# Nanobody variants against the Haemophilus JetD C-terminal domain-containing protein

The target is a Wadjet protein JetD C-terminal domain-containing protein from Haemophilus.

Target sequence: MLGAGYGWQALAEAKWLNQCEIYYWGNLDTHGFAILDRLRRHFPHTISFLMDEETLLNYPYFWSKESKPKIENLTLLTEDELQLYLALQYHQFGKNVRLEQEFIPFSVVKSAIEKMTNSKNQEKK

Starting nanobody, numbered sequentially rather than by an antibody scheme: EVQLVESGGGLVQAGESLRLSCAASGSVSNIVLMGWYRQPPGKQREGVAAIFRNGRLLYAESVKGRFAISKANAKNTVYLQMNSLRPEDTAVYYCKVDTRRADYWGQGTQVTVSS

Predicted structure:
């Protein structure tokens, strides 16, 4: 590989990341989905995990309030992600409810990552 | 472009009902969700109720059981039936339409609930 200065480094890094599986885990709040949307502008194959309605509903004790929620239109969310983003905006679970990623137990995170890698390697009959 | 026509606001006493309507026209084929926000005096806008194209309903916790959203699909019109109104429901109510590309807002209609 031939390169020249910092310009080719940025291009090589972008190209390398486009060849990788990319998983995103952020806060379950409107800002977390906005970040996911921006990330997908660069890496359309990004997959979110533990950012679904089930995860939100499993940890109500750890819910907190999001300051200045986003109301912008997000165009790169999946249907399930968009439904949860909009549900947060409409206060379906309470006003400005959020679940910060740091309150999800590590064992749950580890299991979710294992399921994603095992599901990808599963043969389909 | 989507154009929105709202109607149905007004002054009522606590415990009474109002029905809001919002008709969408223009480029309506890409609508994902139609619904209502409200802005109480001195506060930020907040979501109230919405209906997805697939029929899923969203209700703010504060209005669940009292408000009902419905849609006349042939007219791209949503209705918000507001029952058992309380003074804290006083707000400017905005119709909002979401597409995959953009959102659109109505001009708002005042709802005032006196005690």
């Amino acid at each position: 590989m031939l390169g020249a200065g910092y310009g080719w480094q940025a291009l090589a890094e972008a190209k390398w990341l486009n060849q990788c599986e990319i998983y995103y885990w952020g806060n379950l709040d409107t800002h977390g989905f906005a970040i996911l949307d921006r990330l997908r502008r660069h890496f359309p194959h990004t997959i979110s995990f533990l950012m679904d309605e089930e995860t939100l509903l499993n940890y109500p004790y750890f819910w907190s309030k999001e300051s200045k929620p986003k109301i912008e239109n997000l165009t790169l969310l999946t249907e399930d992600e968009l439904q949860l983003y909009l549900a947060l905006q409409y206060h379906q679970f309470g006003k400005n409810v959020r679940l910060e990623q740091e309150f999800i137990p590590f064992s749950v995170v580890k299991s979710a990552i294992e399921k994603m890698t095992n599901s990808k390697n599963q043969e389909k009959k | 472009e989507v154009q929105l026509v709202e109607s149905g606001g007004g002054l009522v006493q606590a415990g009474e009902s109002l029905r809001l309507s919002c008709a969408a026209s223009g480029s309506v084929s890409n609508i994902v969700l139609m619904g209502w926000y409200r802005q109480p005096p001195g506060k930020q806008r907040e979501g109230v109720a919405a209906i997805f194209r697939n029929g899923r309903l969203l209700y703010a916790e504060s209005v669940k059981g009292r408000f009902a959203i419905s849609k006349a699909n042939a007219k791209n019109t949503v209705y918000l039936q507001m029952n058992s109104l309380r003074p804290e429901d006083t707000a400017v109510y905005y119709c909002k339409v979401d597409t995959r590309r953009a959102d659109y807002w109505g001009q708002g209609t005042q709802v005032t609930v006196s005690s």

All structures and outcomes here are computed rather than measured, and real binding may differ.

## 1. Y59E

Binder Y59, in CDR2, only grazes target Y90, H91 and Q92. The model says Y59E greatly strengthens the interface, and this variant becomes the current lead. The backbone of E59 hydrogen-bonds to target Q92, and binder E61 settles against target G94. Neither contact involves the new carboxylate, so replacing the ring may simply let this stretch lie closer to the target loop.

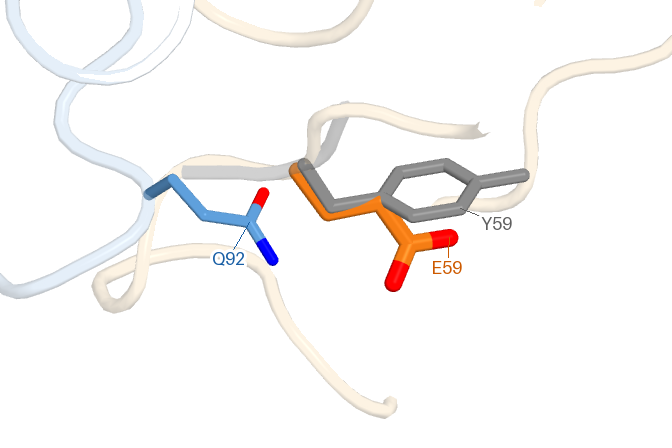
Y59E beside target Q92, with the old side chain in gray, the new one in orange and target residues in blue. Throughout, dashed lines are the polar contacts of just the one model drawn; a bond that most other predictions lack is treated as absent in the text.

## 2. D103F

Binder D103, in CDR3, lightly brushes target I71 and N73. D103F is predicted to make the nanobody bind worse, and is not kept. The phenylalanine does rest against target N73, but a bulky nonpolar ring is probably a poor partner for that polar loop residue.

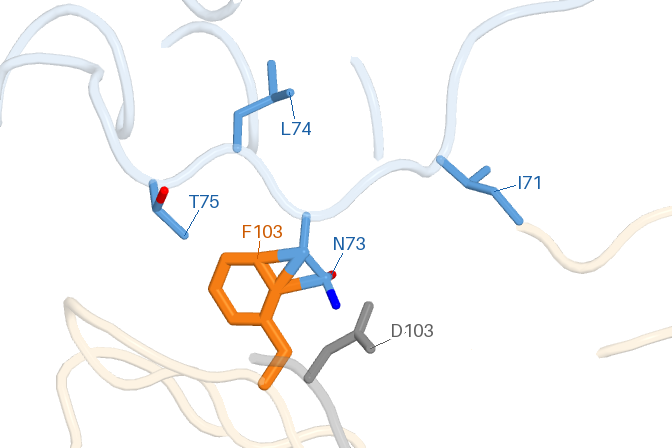
D103F with target I71, N73, L74 and T75.

## 3. L58P

Binder L58, in CDR2, nestles against target L86, A87, Y90 and Q92. If we introduce L58P, we expect much looser binding, so leucine stays. The model cannot place this variant on the target with confidence. Proline shortens the side chain and restricts the backbone, either of which could disrupt a central hydrophobic contact.

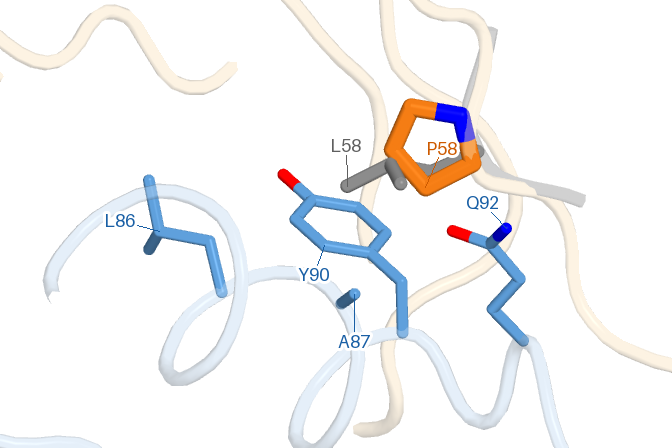
L58P with target L86, A87, Y90 and Q92.

## 4. L58N

The same binder leucine, lying against target L86, A87, Y90 and Q92, is swapped for asparagine. In the prediction, the binder bearing L58N falls far short of the current lead and is dropped. Again, no reliable binding arrangement emerges. Asparagine roughly resembles leucine in shape, which suggests that this patch needs a nonpolar side chain as well as a good fit.

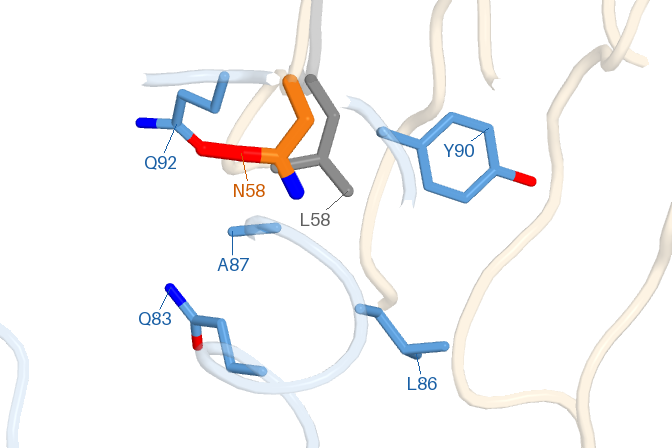
L58N with target Q83, L86, A87, Y90 and Q92.

## 5. F52V

Binder F52, in CDR2, lies against Q83 and L86 on a target helix. The model says F52V severely weakens the interface, so phenylalanine remains. Valine hardly reaches either residue. Binder R56 gains contacts with target Q83 and Q92, and binder K96 bonds to the backbone of target I71. However, binder E59 and E61 lose their hold on target Q92 and G94, and binder R100 loses its bond to target L77. The ring probably helps set the position of the whole nanobody.

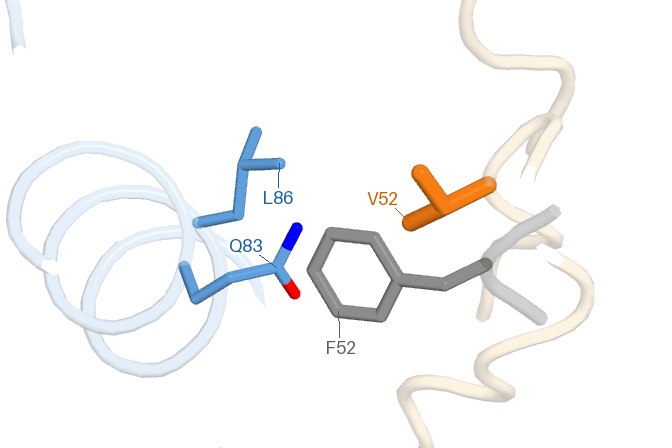
F52V with target Q83 and L86.

## 6. R100G

Binder R100, in CDR3, hydrogen-bonds to the backbone of target L77, forms a salt bridge with target E79 and leans on target L82. R100G is predicted to make the nanobody bind far worse, and is set aside. Glycine makes only faint contact with target N73 and T75. Without a side chain, the position apparently has no way to replace arginine's polar and nonpolar contacts.

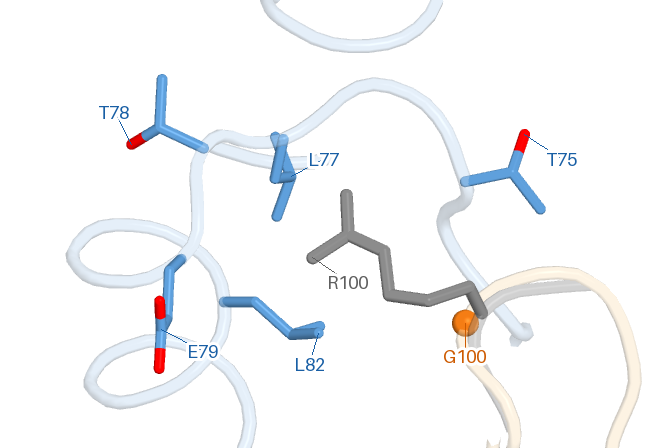
R100G with target T75, L77, T78, E79 and L82.

## 7. R100D

Binder R100, which engages target L77, E79 and L82, is swapped for aspartate. With R100D, we expect much looser binding, and the current lead stands. Aspartate merely skims target T75. Its negative charge is ill suited to target E79, but since glycine also fares badly, losing arginine's reach and hydrogen bonding may be explanation enough.

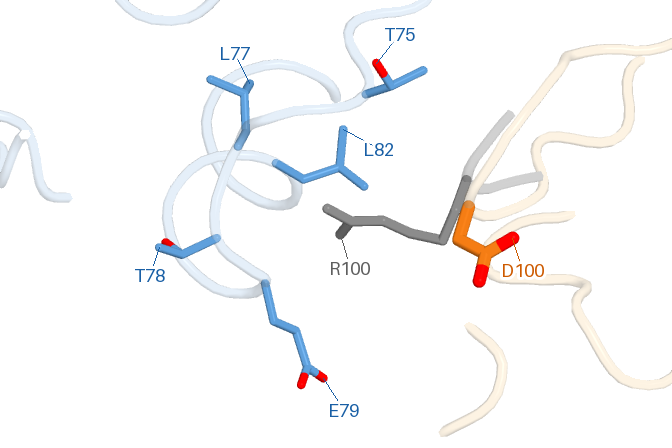
R100D with target T75, L77, T78, E79 and L82.

## 8. D98P

Binder D98, in CDR3, has only marginal contact with target N73, L86 and Y90. The binder bearing D98P is predicted to perform far below the current lead and is not retained. Proline makes no consistent contact with the target. Binder V32 now meets target L82, while binder R100 loses both that residue and its bond to target L77. Proline probably reshapes CDR3 and pulls the arginine out of place.

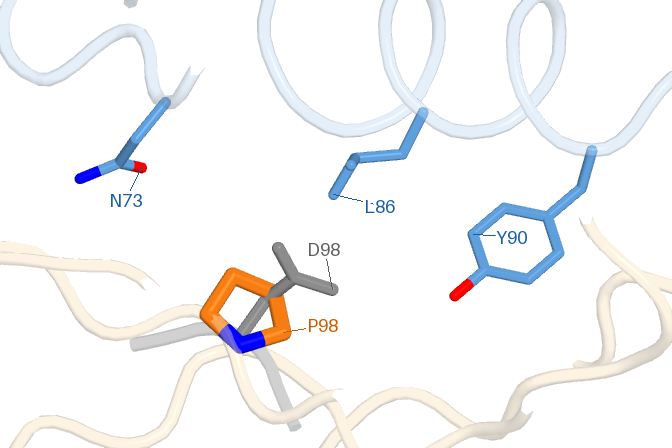
D98P with target N73, L86 and Y90.

## 9. R56T

Binder R56, in CDR2, forms a salt bridge with target E53 and a hydrogen bond with target Q83. The model says R56T weakens the interface, so arginine is kept. Threonine retains only a slight touch on target Q83. Being short and uncharged, it seems unable to serve either polar partner.

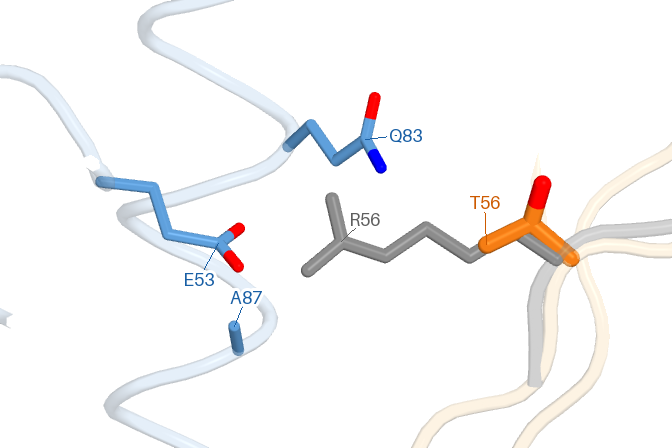
R56T with target E53, Q83 and A87.

## 10. R101H

Binder R101, in CDR3, sits at the fringe of target N73 and T75. R101H is predicted to leave binding about the same, and the current lead is unchanged. Histidine grazes the same residues. Unlike its neighbour at position 100, this arginine's side chain appears to contribute little.

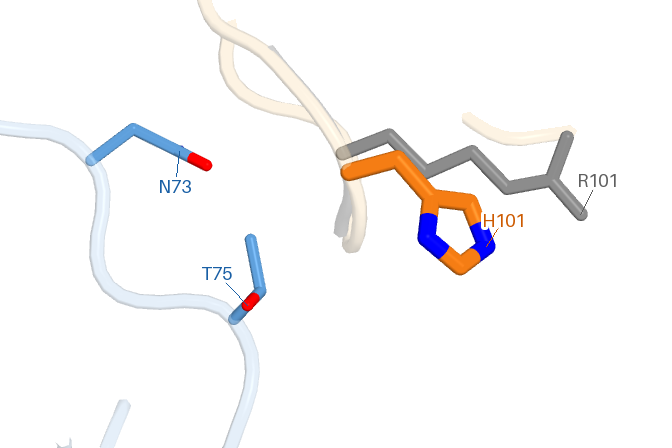
R101H with target N73 and T75.

## 11. L33F

Binder L33, in CDR1, fits against target L86 and Y90. If we introduce L33F, we expect far looser binding, so the swap is discarded. The model finds no dependable placement for this variant, leaving no contacts to explain the result. Both side chains are hydrophobic, so the larger, rigid ring may simply not fit.

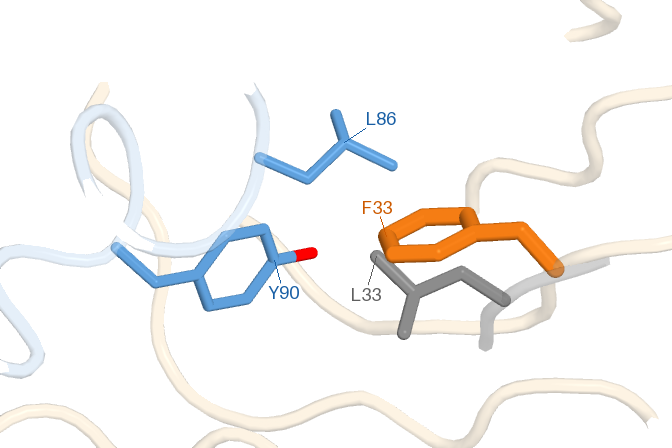
L33F with target L86 and Y90.

## 12. A50G

Binder A50, in CDR2, presses its methyl group against target Y90. The binder bearing A50G is predicted to outperform the current lead and takes its place, carrying Y59E with it. Glycine has little contact with target Y90, but the binder framework gains ground: E46 meets target H91, and G47 forms a backbone-to-backbone hydrogen bond with target Q89. Removing the methyl group may let the tyrosine sit deeper and draw the surfaces together.

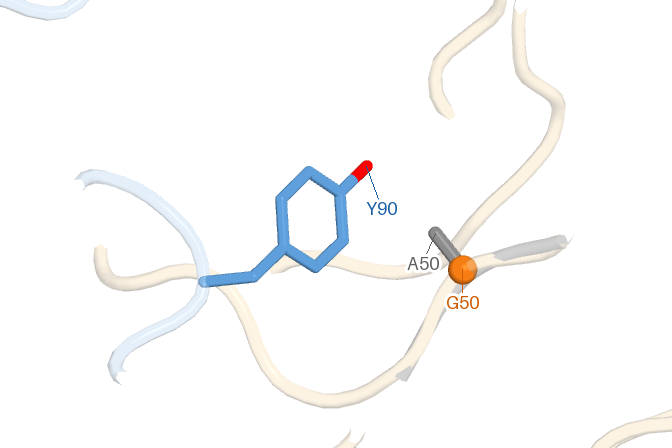
A50G with target Y90.

## 13. R100S

In the current lead, binder R100 bonds to the backbone of target L77 and rests on target L82. R100S is modelled as weakening the interface and is not carried forward. Serine makes no lasting target contact. Binder L58 also slips off target Q92, and binder K43 approaches the similarly charged target K95. As with glycine and aspartate, the replacement seems too short to do arginine's work.

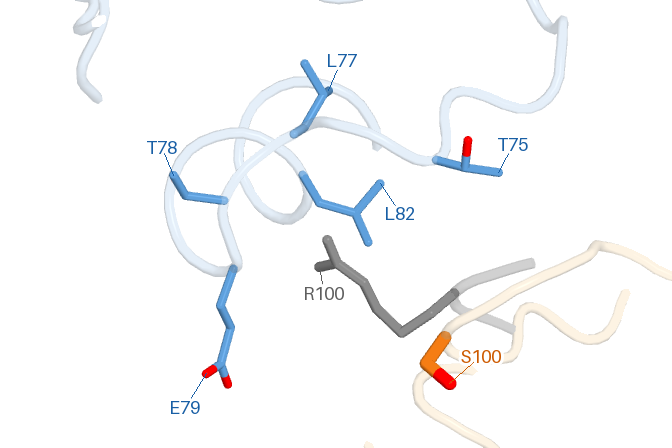
R100S with target T75, L77, T78, E79 and L82.

## 14. L57I

Binder L57, in CDR2, makes only glancing contact with target Q92. L57I is predicted to bind about as well as the current lead, which stays in place. Isoleucine touches target Q92 just as lightly. A conservative swap at so peripheral a position probably has little to disturb.

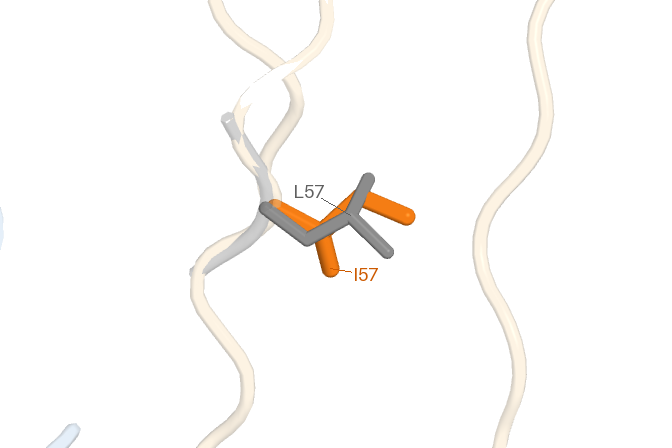
Close-up of L57I, with no target residue near enough to be drawn.

## 15. L58F

Binder L58, still seated against target L86, A87, Y90 and Q92, is swapped for phenylalanine. With L58F, we expect much looser binding, and leucine is retained. The ring contacts target Q83, A87 and Y90 but gives up target L86 and Q92. Binder E46, G47 and E59 also lose their contacts with target H91, Q89 and Q92, respectively. The extra bulk probably pries the surfaces apart. Together with proline and asparagine, this suggests that both leucine's shape and its nonpolar character matter.

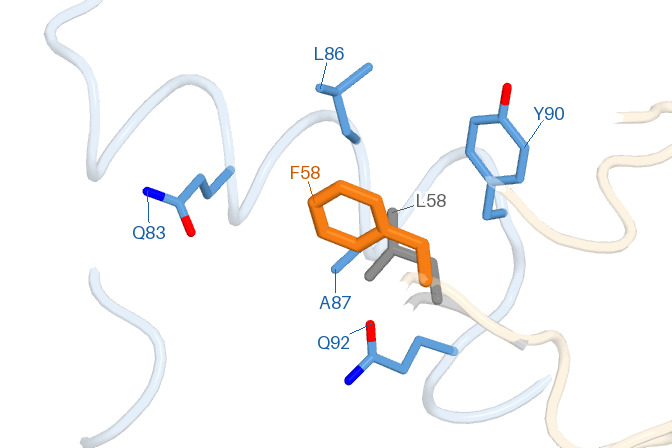
L58F with target Q83, L86, A87, Y90 and Q92.

## 16. G35N

Binder G35, in CDR1, is just within reach of target Y90. The binder bearing G35N is predicted to fall well behind the current lead by a large margin, so glycine stays. Asparagine gains a hydrogen bond to target Y90, but binder L33 loses its contact with that tyrosine and binder A60 loses a backbone bond to it. Binder L58 also parts from target Q92. The added side chain likely takes up room that the tyrosine needs.

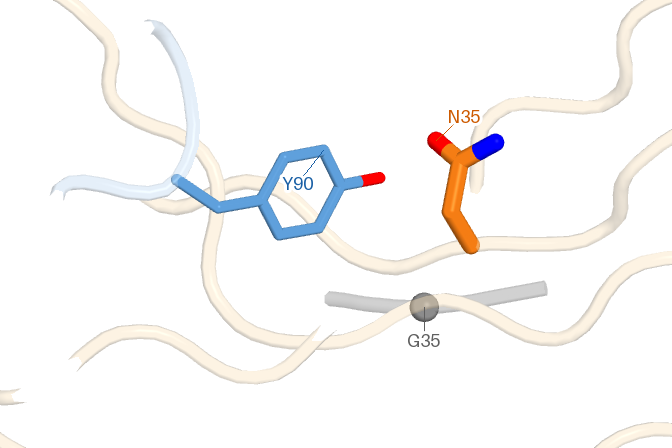
G35N with target Y90.

## 17. D103G

In the current lead, binder D103 rests against target N73. The model says D103G strengthens the interface, and this variant becomes the current lead. Glycine scarcely meets target N73, but binder Q44 and R45 now lie against target K68 and I71. Binder K43 also comes near target K95, a potentially unfavorable pairing of positive charges. Since phenylalanine fares worse here, less bulk or a more flexible backbone may help the framework approach the target loop.

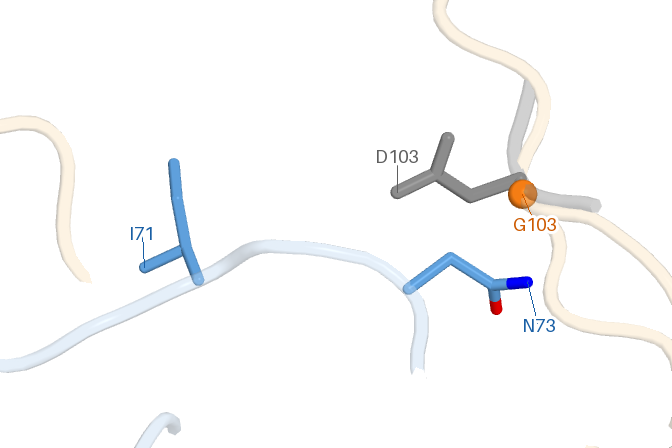
D103G with target I71 and N73.

## The best design and what the target favors

The best design combines A50G, Y59E and D103G. It is predicted to bind far better than the starting nanobody, and its interface is modelled with confidence.

Final sequence: EVQLVESGGGLVQAGESLRLSCAASGSVSNIVLMGWYRQPPGKQREGVAGIFRNGRLLEAESVKGRFAISKANAKNTVYLQMNSLRPEDTAVYYCKVDTRRAGYWGQGTQVTVSS

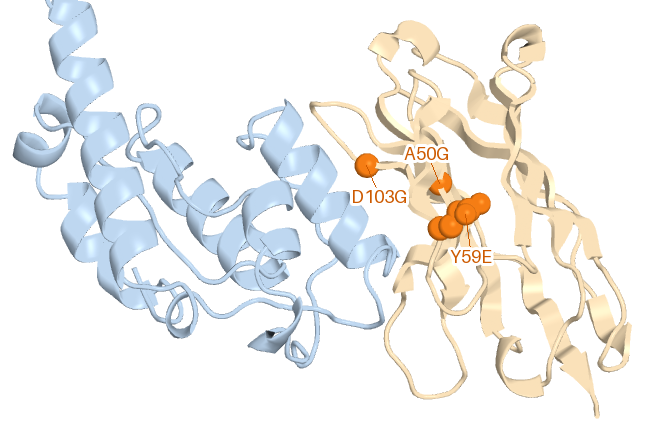
The whole final complex, with the target in pale blue, the binder in pale orange and the side chains that differ from the start as orange spheres.

The predictions favor a closely fitted hydrophobic core against target L86 and Y90, with leucines at binder positions 33 and 58 and phenylalanine at 52. Flanking it, they favor long, positively charged side chains: binder R56 for target E53 and Q83, and binder R100 for the backbone of target L77 and the side chain of target L82.

Elsewhere, the predictions favor leaving room. Glycines at binder positions 35 and 50 appear to accommodate target Y90, while glycine at 103 accompanies framework contacts with target K68 and I71. Glutamate at binder position 59 is preferred to tyrosine, apparently helping the binder backbone pair with target Y90 through Q92. Binder positions 57 and 101 tolerate the swaps tried.

The changes to avoid, according to the model, are phenylalanine at binder positions 33, 58 or 103, proline at 58 or 98, asparagine at 35 or 58, and shorter side chains at 52, 56 or 100.